# Fitting a minibinder to UbiT

A tyrosine sits on a loop at the end of a long, largely oily stretch of helix, edged with lysines and arginines. This is our site on UbiT, a ubiquinone biosynthesis accessory factor from Alteromonadaceae.

Here is the target: MLTRLKRSLVKEMPRVLSLPAKYCPFSLQSLVIEKALAVSFAEAIEDGDLDFLEQRHLKLTVSDLNASWYITFSQQKLQVQAKADTVDVSFSGELNDFVLMMGRQEDPDTLFFQRRLKIEGDTELGLELKNLLDNLDIDDLPNWVKAALTQSAELVAQYQPA

And here is our 93-residue starting binder: SEEILEKIFEIVKKVFKVQDKVDELEEDDESLKLFVSFFLLIILIITLLIFAAAAKNDDEDDDEPIEQFEDFKEDVDDILDDLEEDIEEEEDD

Computed backbone of the complex, before any changes:
Amino acid sequence: MLTRLKRSLVKEMPRVLSLPAKYCPFSLQSLVIEKALAVSFAEAIEDGDLDFLEQRHLKLTVSDLNASWYITFSQQKLQVQAKADTVDVSFSGELNDFVLMMGRQEDPDTLFFQRRLKIEGDTELGLELKNLLDNLDIDDLPNWVKAALTQSAELVAQYQPA
Amino acid sequence: SEEILEKIFEIVKKVFKVQDKVDELEEDDESLKLFVSFFLLIILIITLLIFAAAAKNDDEDDDEPIEQFEDFKEDVDDILDDLEEDIEEEEDD
Repeated sequence: MLTRLKRSLVKEMPRVLSLPAKYCPFSLQSLVIEKALAVSFAEAIEDGDLDFLEQRHLKLTVSDLNASWYITFSQQKLQVQAKADTVDVSFSGELNDFVLMMGRQEDPDTLFFQRRLKIEGDTELGLELKNLLDNLDIDDLPNWVKAALTQSAELVAQYQPA
Repeated sequence: SEEILEKIFEIVKKVFKVQDKVDELEEDDESLKLFVSFFLLIILIITLLIFAAAAKNDDEDDDEPIEQFEDFKEDVDDILDDLEEDIEEEEDD
């Protein structure tokens, strides 16, 4: 029911989210992303599971948004920058595939096998990043964010065009 | 400045028009309606951010904030027009 509208929302989701990526100042983008990372990886930070990123840069790219962020770990915080001198490991894909992963509608290993999400660069760092993603926990995010991710992932899983 | 305010008003009118059309759908899918409302809220928030940035830059003779807003309005109009069209196709059965 409402099949055309649901299919349209899946198609429009990258276009809507391109607006903050394109028009929101980077300082605000970094603040929001750093906060989300701090909440989502609070236990991993405490357990030392992010130490592999110390003095290293992860480039996160959402290709259909034309948006990239450089992430490093310092002073017990994940820090987000617009630029970095080096890229030690790169994580890329399209928005809706990230949504499927975060909303647990697809297993990360499936998305990587199908080349829908990609990790490139240092092999050892890439393995550490995959292990971290297997333990990603969104339960501590605000309830409205969790609802948006879960419902978006369900829509993408059912209505993503071929 | 007055030119930007008129275009903001046009965006707001389109947002509420799309919201009204979604609310009028016969099928009562509350999660779908909330999701559309999230899209529209994002559009409104970014519109306000761009307007606030333009207001801070008043003391420069610079057309850059107006041009950025024109690009933004074009992107928003395309999104809202596509959504409105898809909603109308659902209504037509």

Every structure and outcome we discuss is a computer prediction, with no binding measured. The binder lays its second and third helices along the site. Each variant edits the best binder so far, which we call the template.

## 1. E90D

The binder's Glu90 rests on target Leu2, Arg4 and Leu5, hydrogen bonding to the backbone of the latter two. Compared with the template, E90D shows a large loss of predicted affinity. Aspartate touches only target Met1. The charge is the same, so the likely problem is reach: one carbon shorter, it misses the start of the target helix.

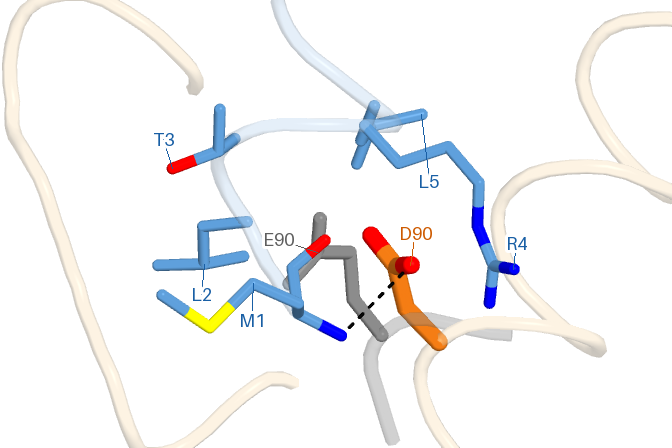
E90D beside target Met1 to Leu5, with the old side chain gray, the new one orange and target residues blue. The close-ups each come from a single predicted structure, whose polar contacts are dashed; the text counts only contacts that most of the models share.

## 2. I46T

Binder Ile46, on the second helix, lies against target Pro20. I46T stabilizes the modelled complex and becomes our template. Threonine meets target Leu19 instead, while binder Ile42 gains target Leu17 and binder Leu49 gains target Cys24. Perhaps the smaller side chain lets the helix settle more snugly.

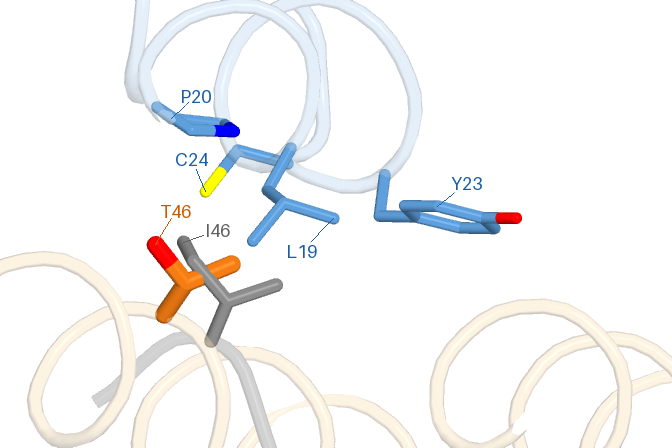
I46T near target Leu19, Pro20, Tyr23 and Cys24.

## 3. I42M

One turn away, binder Ile42 covers target Val16, Leu17 and Pro20. Given I42M, the binder is expected to bind worse, so isoleucine stays. Methionine only grazes target Val16. Both are hydrophobic, which suggests that this patch prefers a compact, branched shape to a flexible chain.

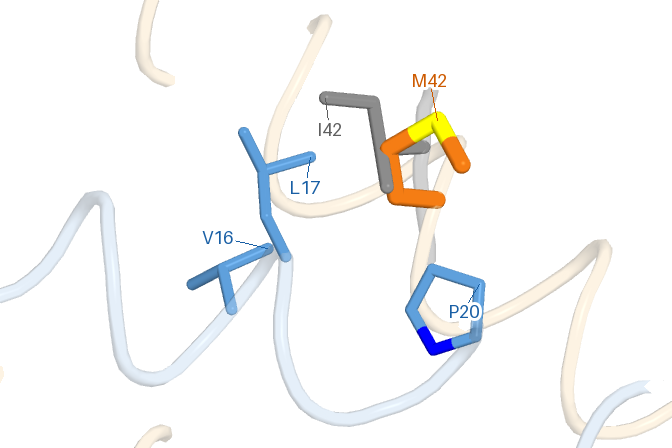
I42M with target Val16, Leu17 and Pro20.

## 4. F35K, F39W and D82E

Binder Phe35 touches target Leu9, Met13, Ser152 and Leu155; binder Phe39 touches target Leu9, Glu12, Met13 and Val16; and binder Asp82 pairs with target Arg15. After these edits, the predicted interface is far less stable, and we keep the template. The model cannot place this binder reliably. Burying lysine among oily residues is a plausible cause, though we cannot separate the edits.

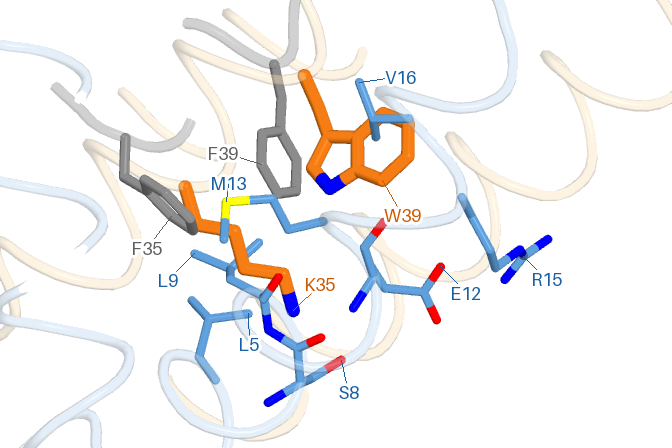
F39W and F35K laid onto the template's pose, near target Leu9, Glu12, Met13 and Val16.

## 5. L48I

Binder Leu48 has no lasting contact with the target. L48I shows essentially no change in predicted affinity, and the template stands. Isoleucine makes no steady contact either, so the target probably hardly senses the swap.

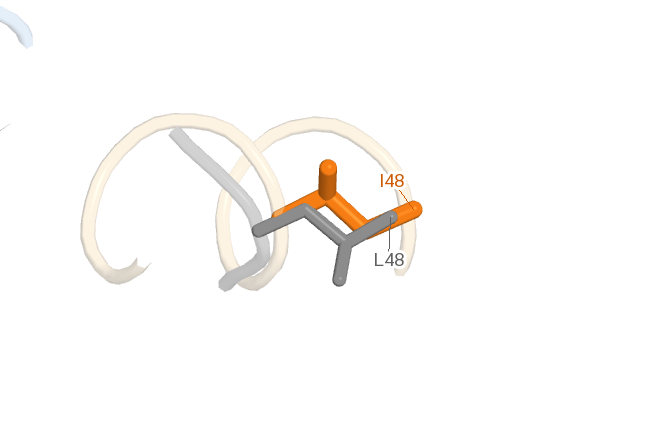
L48I, with no target residue close enough to draw.

## 6. S31G, L32I and Q68F

Binder Ser31 brushes target Lys6, Gln151 and Leu155. Binder Leu32 nestles among target Leu2, Leu5, Lys6 and Leu9, and binder Gln68 meets target Tyr23. These edits leave the modelled complex about as stable, and none is kept. Isoleucine and phenylalanine preserve the old partners and glycine gives up little, which may explain the tie.

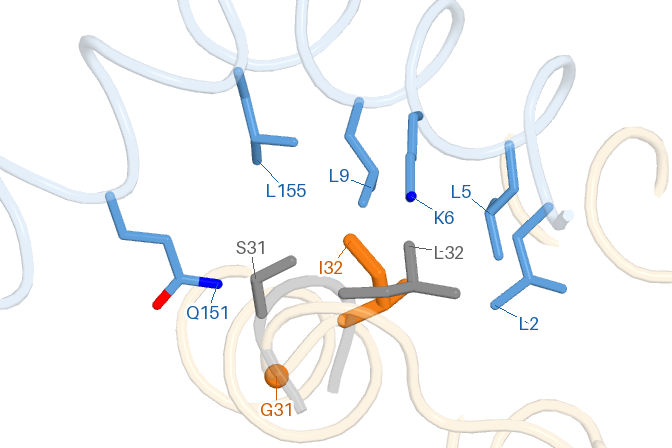
L32I and S31G with target Leu2, Leu5, Lys6, Leu9, Gln151 and Leu155.

## 7. D29A, F39L and D86E

Binder Asp29 forms a salt bridge with target Lys6, binder Phe39 spans target Leu9 to Val16, and binder Asp86 hydrogen bonds to target Ser8. With these edits, the binder is predicted to bind much as before, so the template holds. Alanine loses the bridge, leucine retains target Met13 and Val16, and glutamate approaches the like-charged target Glu12. New packing elsewhere, including binder Ile43 on target Val16, may compensate.

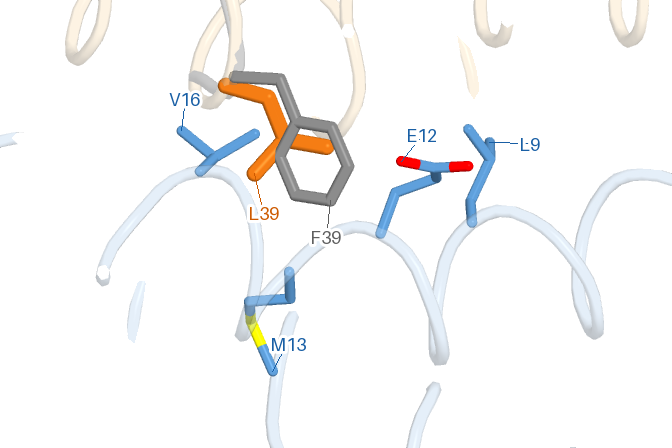
F39L with target Leu9, Glu12, Met13 and Val16.

## 8. D75E, D78L and L83F

Binder Asp75 bridges to target Lys22 and hydrogen bonds to target Tyr23. Binder Asp78 skims target Arg15, as binder Leu83 does target Leu5 and Leu9. The modelled interface afterwards is about as stable, and we retain the template. Glutamate keeps both polar links, and leucine still only skims. Phenylalanine packs against target Leu5, Ser8 and Leu9, but binder Leu32 and Val36 lose that last partner, so we may simply be trading contacts.

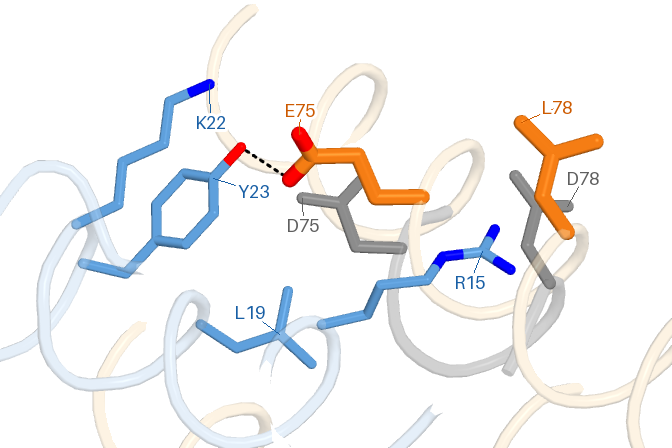
D75E and D78L with target Arg15, Leu19, Lys22 and Tyr23.

## 9. D75W, V76H and I87F

Besides binder Asp75, with its links to target Lys22 and Tyr23, we edit binder Val76, on target Leu19, and binder Ile87, on target Leu5. This variant shows a steep drop in predicted affinity and is set aside. No dependable pose emerges. Tryptophan cannot form the salt bridge, and three new rings may crowd the helix face, but the blame remains shared.

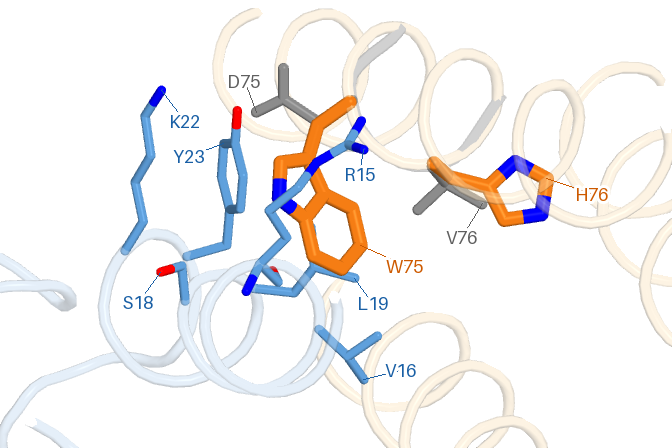
D75W and V76H laid onto the template's pose, near target Arg15, Leu19, Lys22 and Tyr23.

## 10. S31G, F39L and L49A

Binder Ser31 lies at the fringe near target Gln151, binder Phe39 covers target Leu9, Glu12, Met13 and Val16, and binder Leu49 touches target Cys24 and Leu28. The edits stabilize the computed complex, and all three enter the template. Leucine holds target Met13 and Val16, while glycine and alanine hardly touch anything. Less bulk may let the helix seat better, though the contacts offer no clear explanation. Only L49A is new to us, but it is never tested alone.

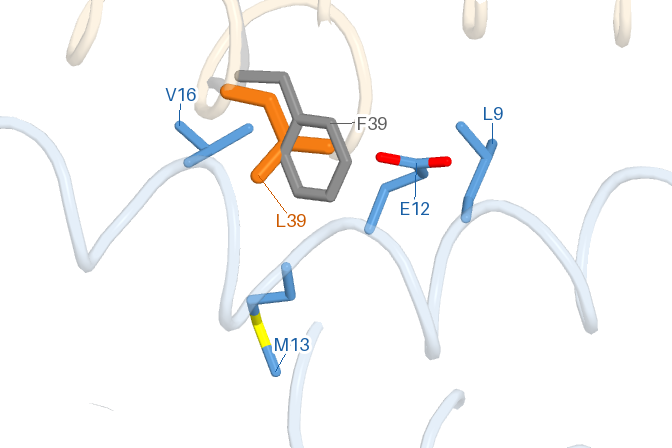
F39L beside target Leu9, Glu12, Met13 and Val16.

## 11. L34E, Q68F and D78S

Binder Leu34 leans on target Ala147, while binder Gln68 and Asp78 graze target Tyr23 and Arg15, respectively. So edited, the binder is expected to bind about equally well, and the template stays. Glutamate hydrogen bonds to target Gln151, serine does so to target Arg15, and phenylalanine packs on the tyrosine. Such edge contacts may add little because water competes for them.

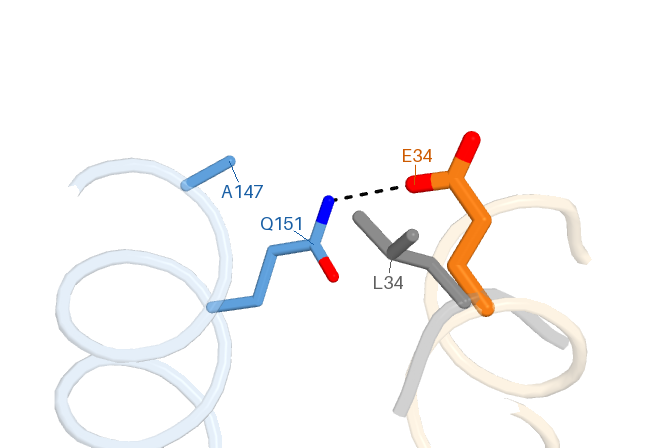
L34E with target Ala147 and Gln151.

## 12. P65K, I79F and D93Q

Binder Pro65 has no steady partner, binder Ile79 touches target Arg15, Val16 and Leu19, and binder Asp93 pairs with target Arg4. The predicted interface is roughly as stable as before, so nothing carries forward. Lysine finds no partner, phenylalanine lets go of target Leu19, and glutamine loses the salt bridge. That bridge at the binder's tip appears dispensable here.

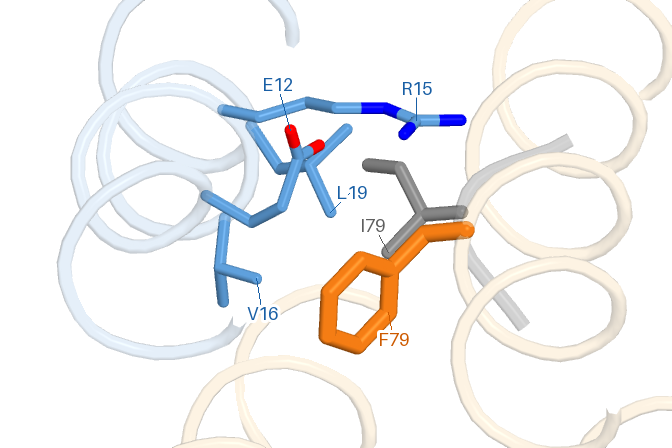
I79F with target Glu12, Arg15, Val16 and Leu19.

## 13. D75E, I79T and D86F

We return to binder Asp75, on target Lys22 and Tyr23; binder Ile79, on target Arg15, Val16 and Leu19; and binder Asp86, on target Ser8. Against the template, which we keep, predicted affinity is about unchanged. Glutamate again preserves the polar links, threonine exchanges packing for a hydrogen bond to target Arg15, and phenylalanine covers target Ser8 and Glu12. Removing a repulsion with that target glutamate may offset the lost packing.

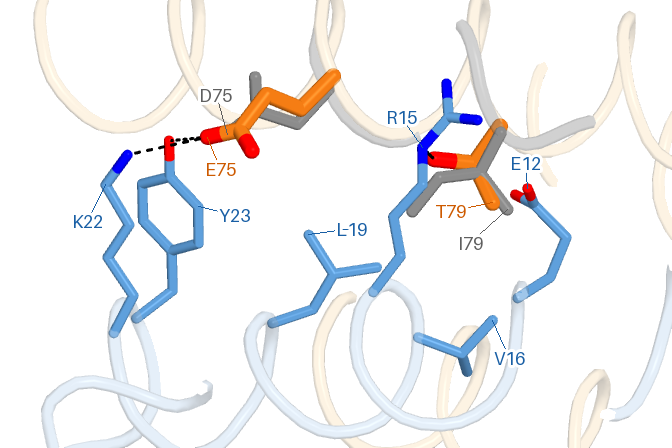
D75E and I79T with target Glu12, Arg15, Val16, Leu19, Lys22 and Tyr23.

## 14. L39W, E90Y and D93Y

Binder Leu39 sits on target Met13 and Val16, binder Glu90 on target Leu2 and Leu5, and binder Asp93 pairs with target Arg4. These edits destabilize the modelled complex and are dropped. Tryptophan adds target Leu9 and Glu12, yet binder Val36, Leu83 and Asp86 lose contacts. Tyr90 shifts to target Met1 and Leu2, and Tyr93 disengages. Crowding or the loss of two acids could be responsible.

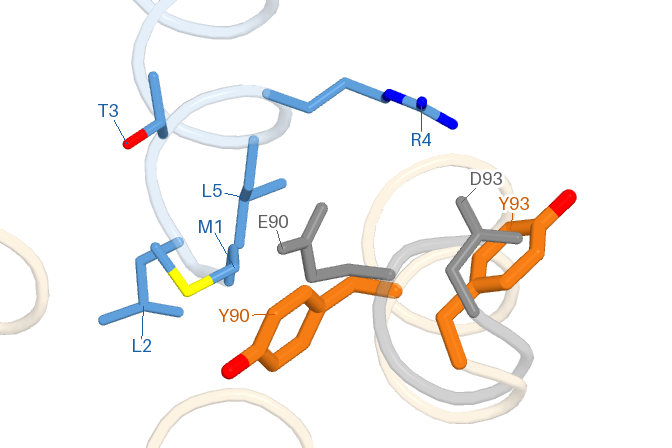
E90Y and D93Y with target Met1 to Leu5.

## 15. L39S, Q68H and E90Q

Again we edit binder Leu39, on target Met13 and Val16, and binder Glu90, on target Leu2 and Leu5, along with binder Gln68 at the edge of target Tyr23. This binder is predicted to bind worse, so the template remains. Serine gives up target Met13, and histidine still only grazes. Glutamine keeps both leucines and hydrogen bonds to target backbone. The cost may lie in lost oily cover, or in lost charge at a helix start, where acids are generally favorable.

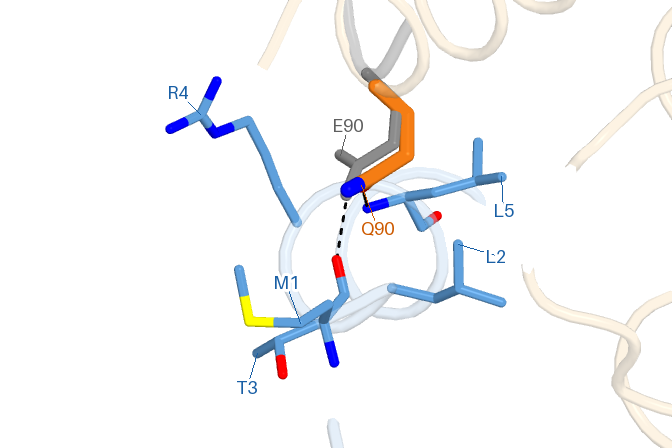
E90Q with target Met1 to Leu5.

## 16. E27V, D71L and L83N

Binder Glu27 touches target Met1 and Leu2, binder Asp71 packs and hydrogen bonds with target Tyr23, and binder Leu83 rests on target Glu12. The computed interface becomes much less stable, and the edits are discarded. Valine keeps only target Leu2, leucine preserves the tyrosine contacts, and asparagine hardly reaches the target. Binder Leu32 also loses target Leu2. Two lost acids and a polar residue near target Leu9 are all suspects.

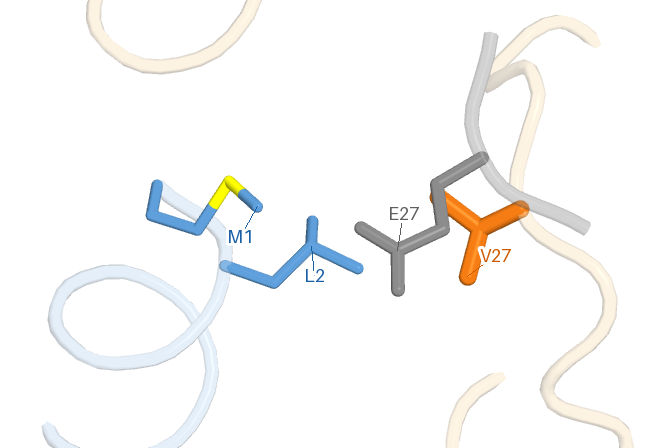
E27V with target Met1 and Leu2.

## What this target wants

The best design is variant 10, carrying S31G, F39L, I46T and L49A, and it is predicted to bind far better than the start.

Its sequence is: SEEILEKIFEIVKKVFKVQDKVDELEEDDEGLKLFVSFLLLIILITTLAIFAAAAKNDDEDDDEPIEQFEDFKEDVDDILDDLEEDIEEEEDD

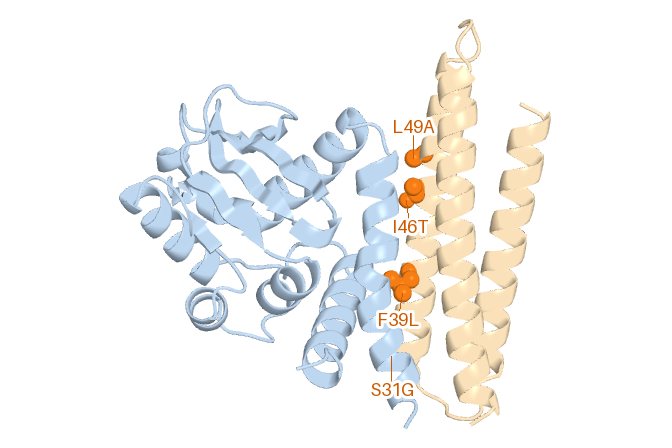
The final complex, target pale blue and binder pale orange, with side chains that differ from the start as orange spheres.

The predictions favor an oily second helix, with binder Leu32, Phe35, Val36, Leu39 and Ile42 following the target from Leu2 to Pro20, and Phe38 meeting target Trp144 and Ala148. Fit seems to matter more than bulk. Single edits support branched isoleucine at binder position 42 and the smaller threonine at 46, while glycine at 31, leucine at 39 and alanine at 49 succeed as a group.

On the third helix, they favor an acid at binder position 75 for target Lys22 and Tyr23, hydrophobic residues at 76, 83 and 87, and glutamate at 90, at the start of the target helix. Binder positions 34, 68, 78, 79 and 86 appear tolerant.

They argue against methionine at binder position 42 and a shorter acid at 90. With less certainty, since these edits come in groups, they also discourage lysine at 35, tryptophan or serine at 39, rings at 75, 76 and 87, asparagine at 83, and stripping the acid from 27, 71 or 90.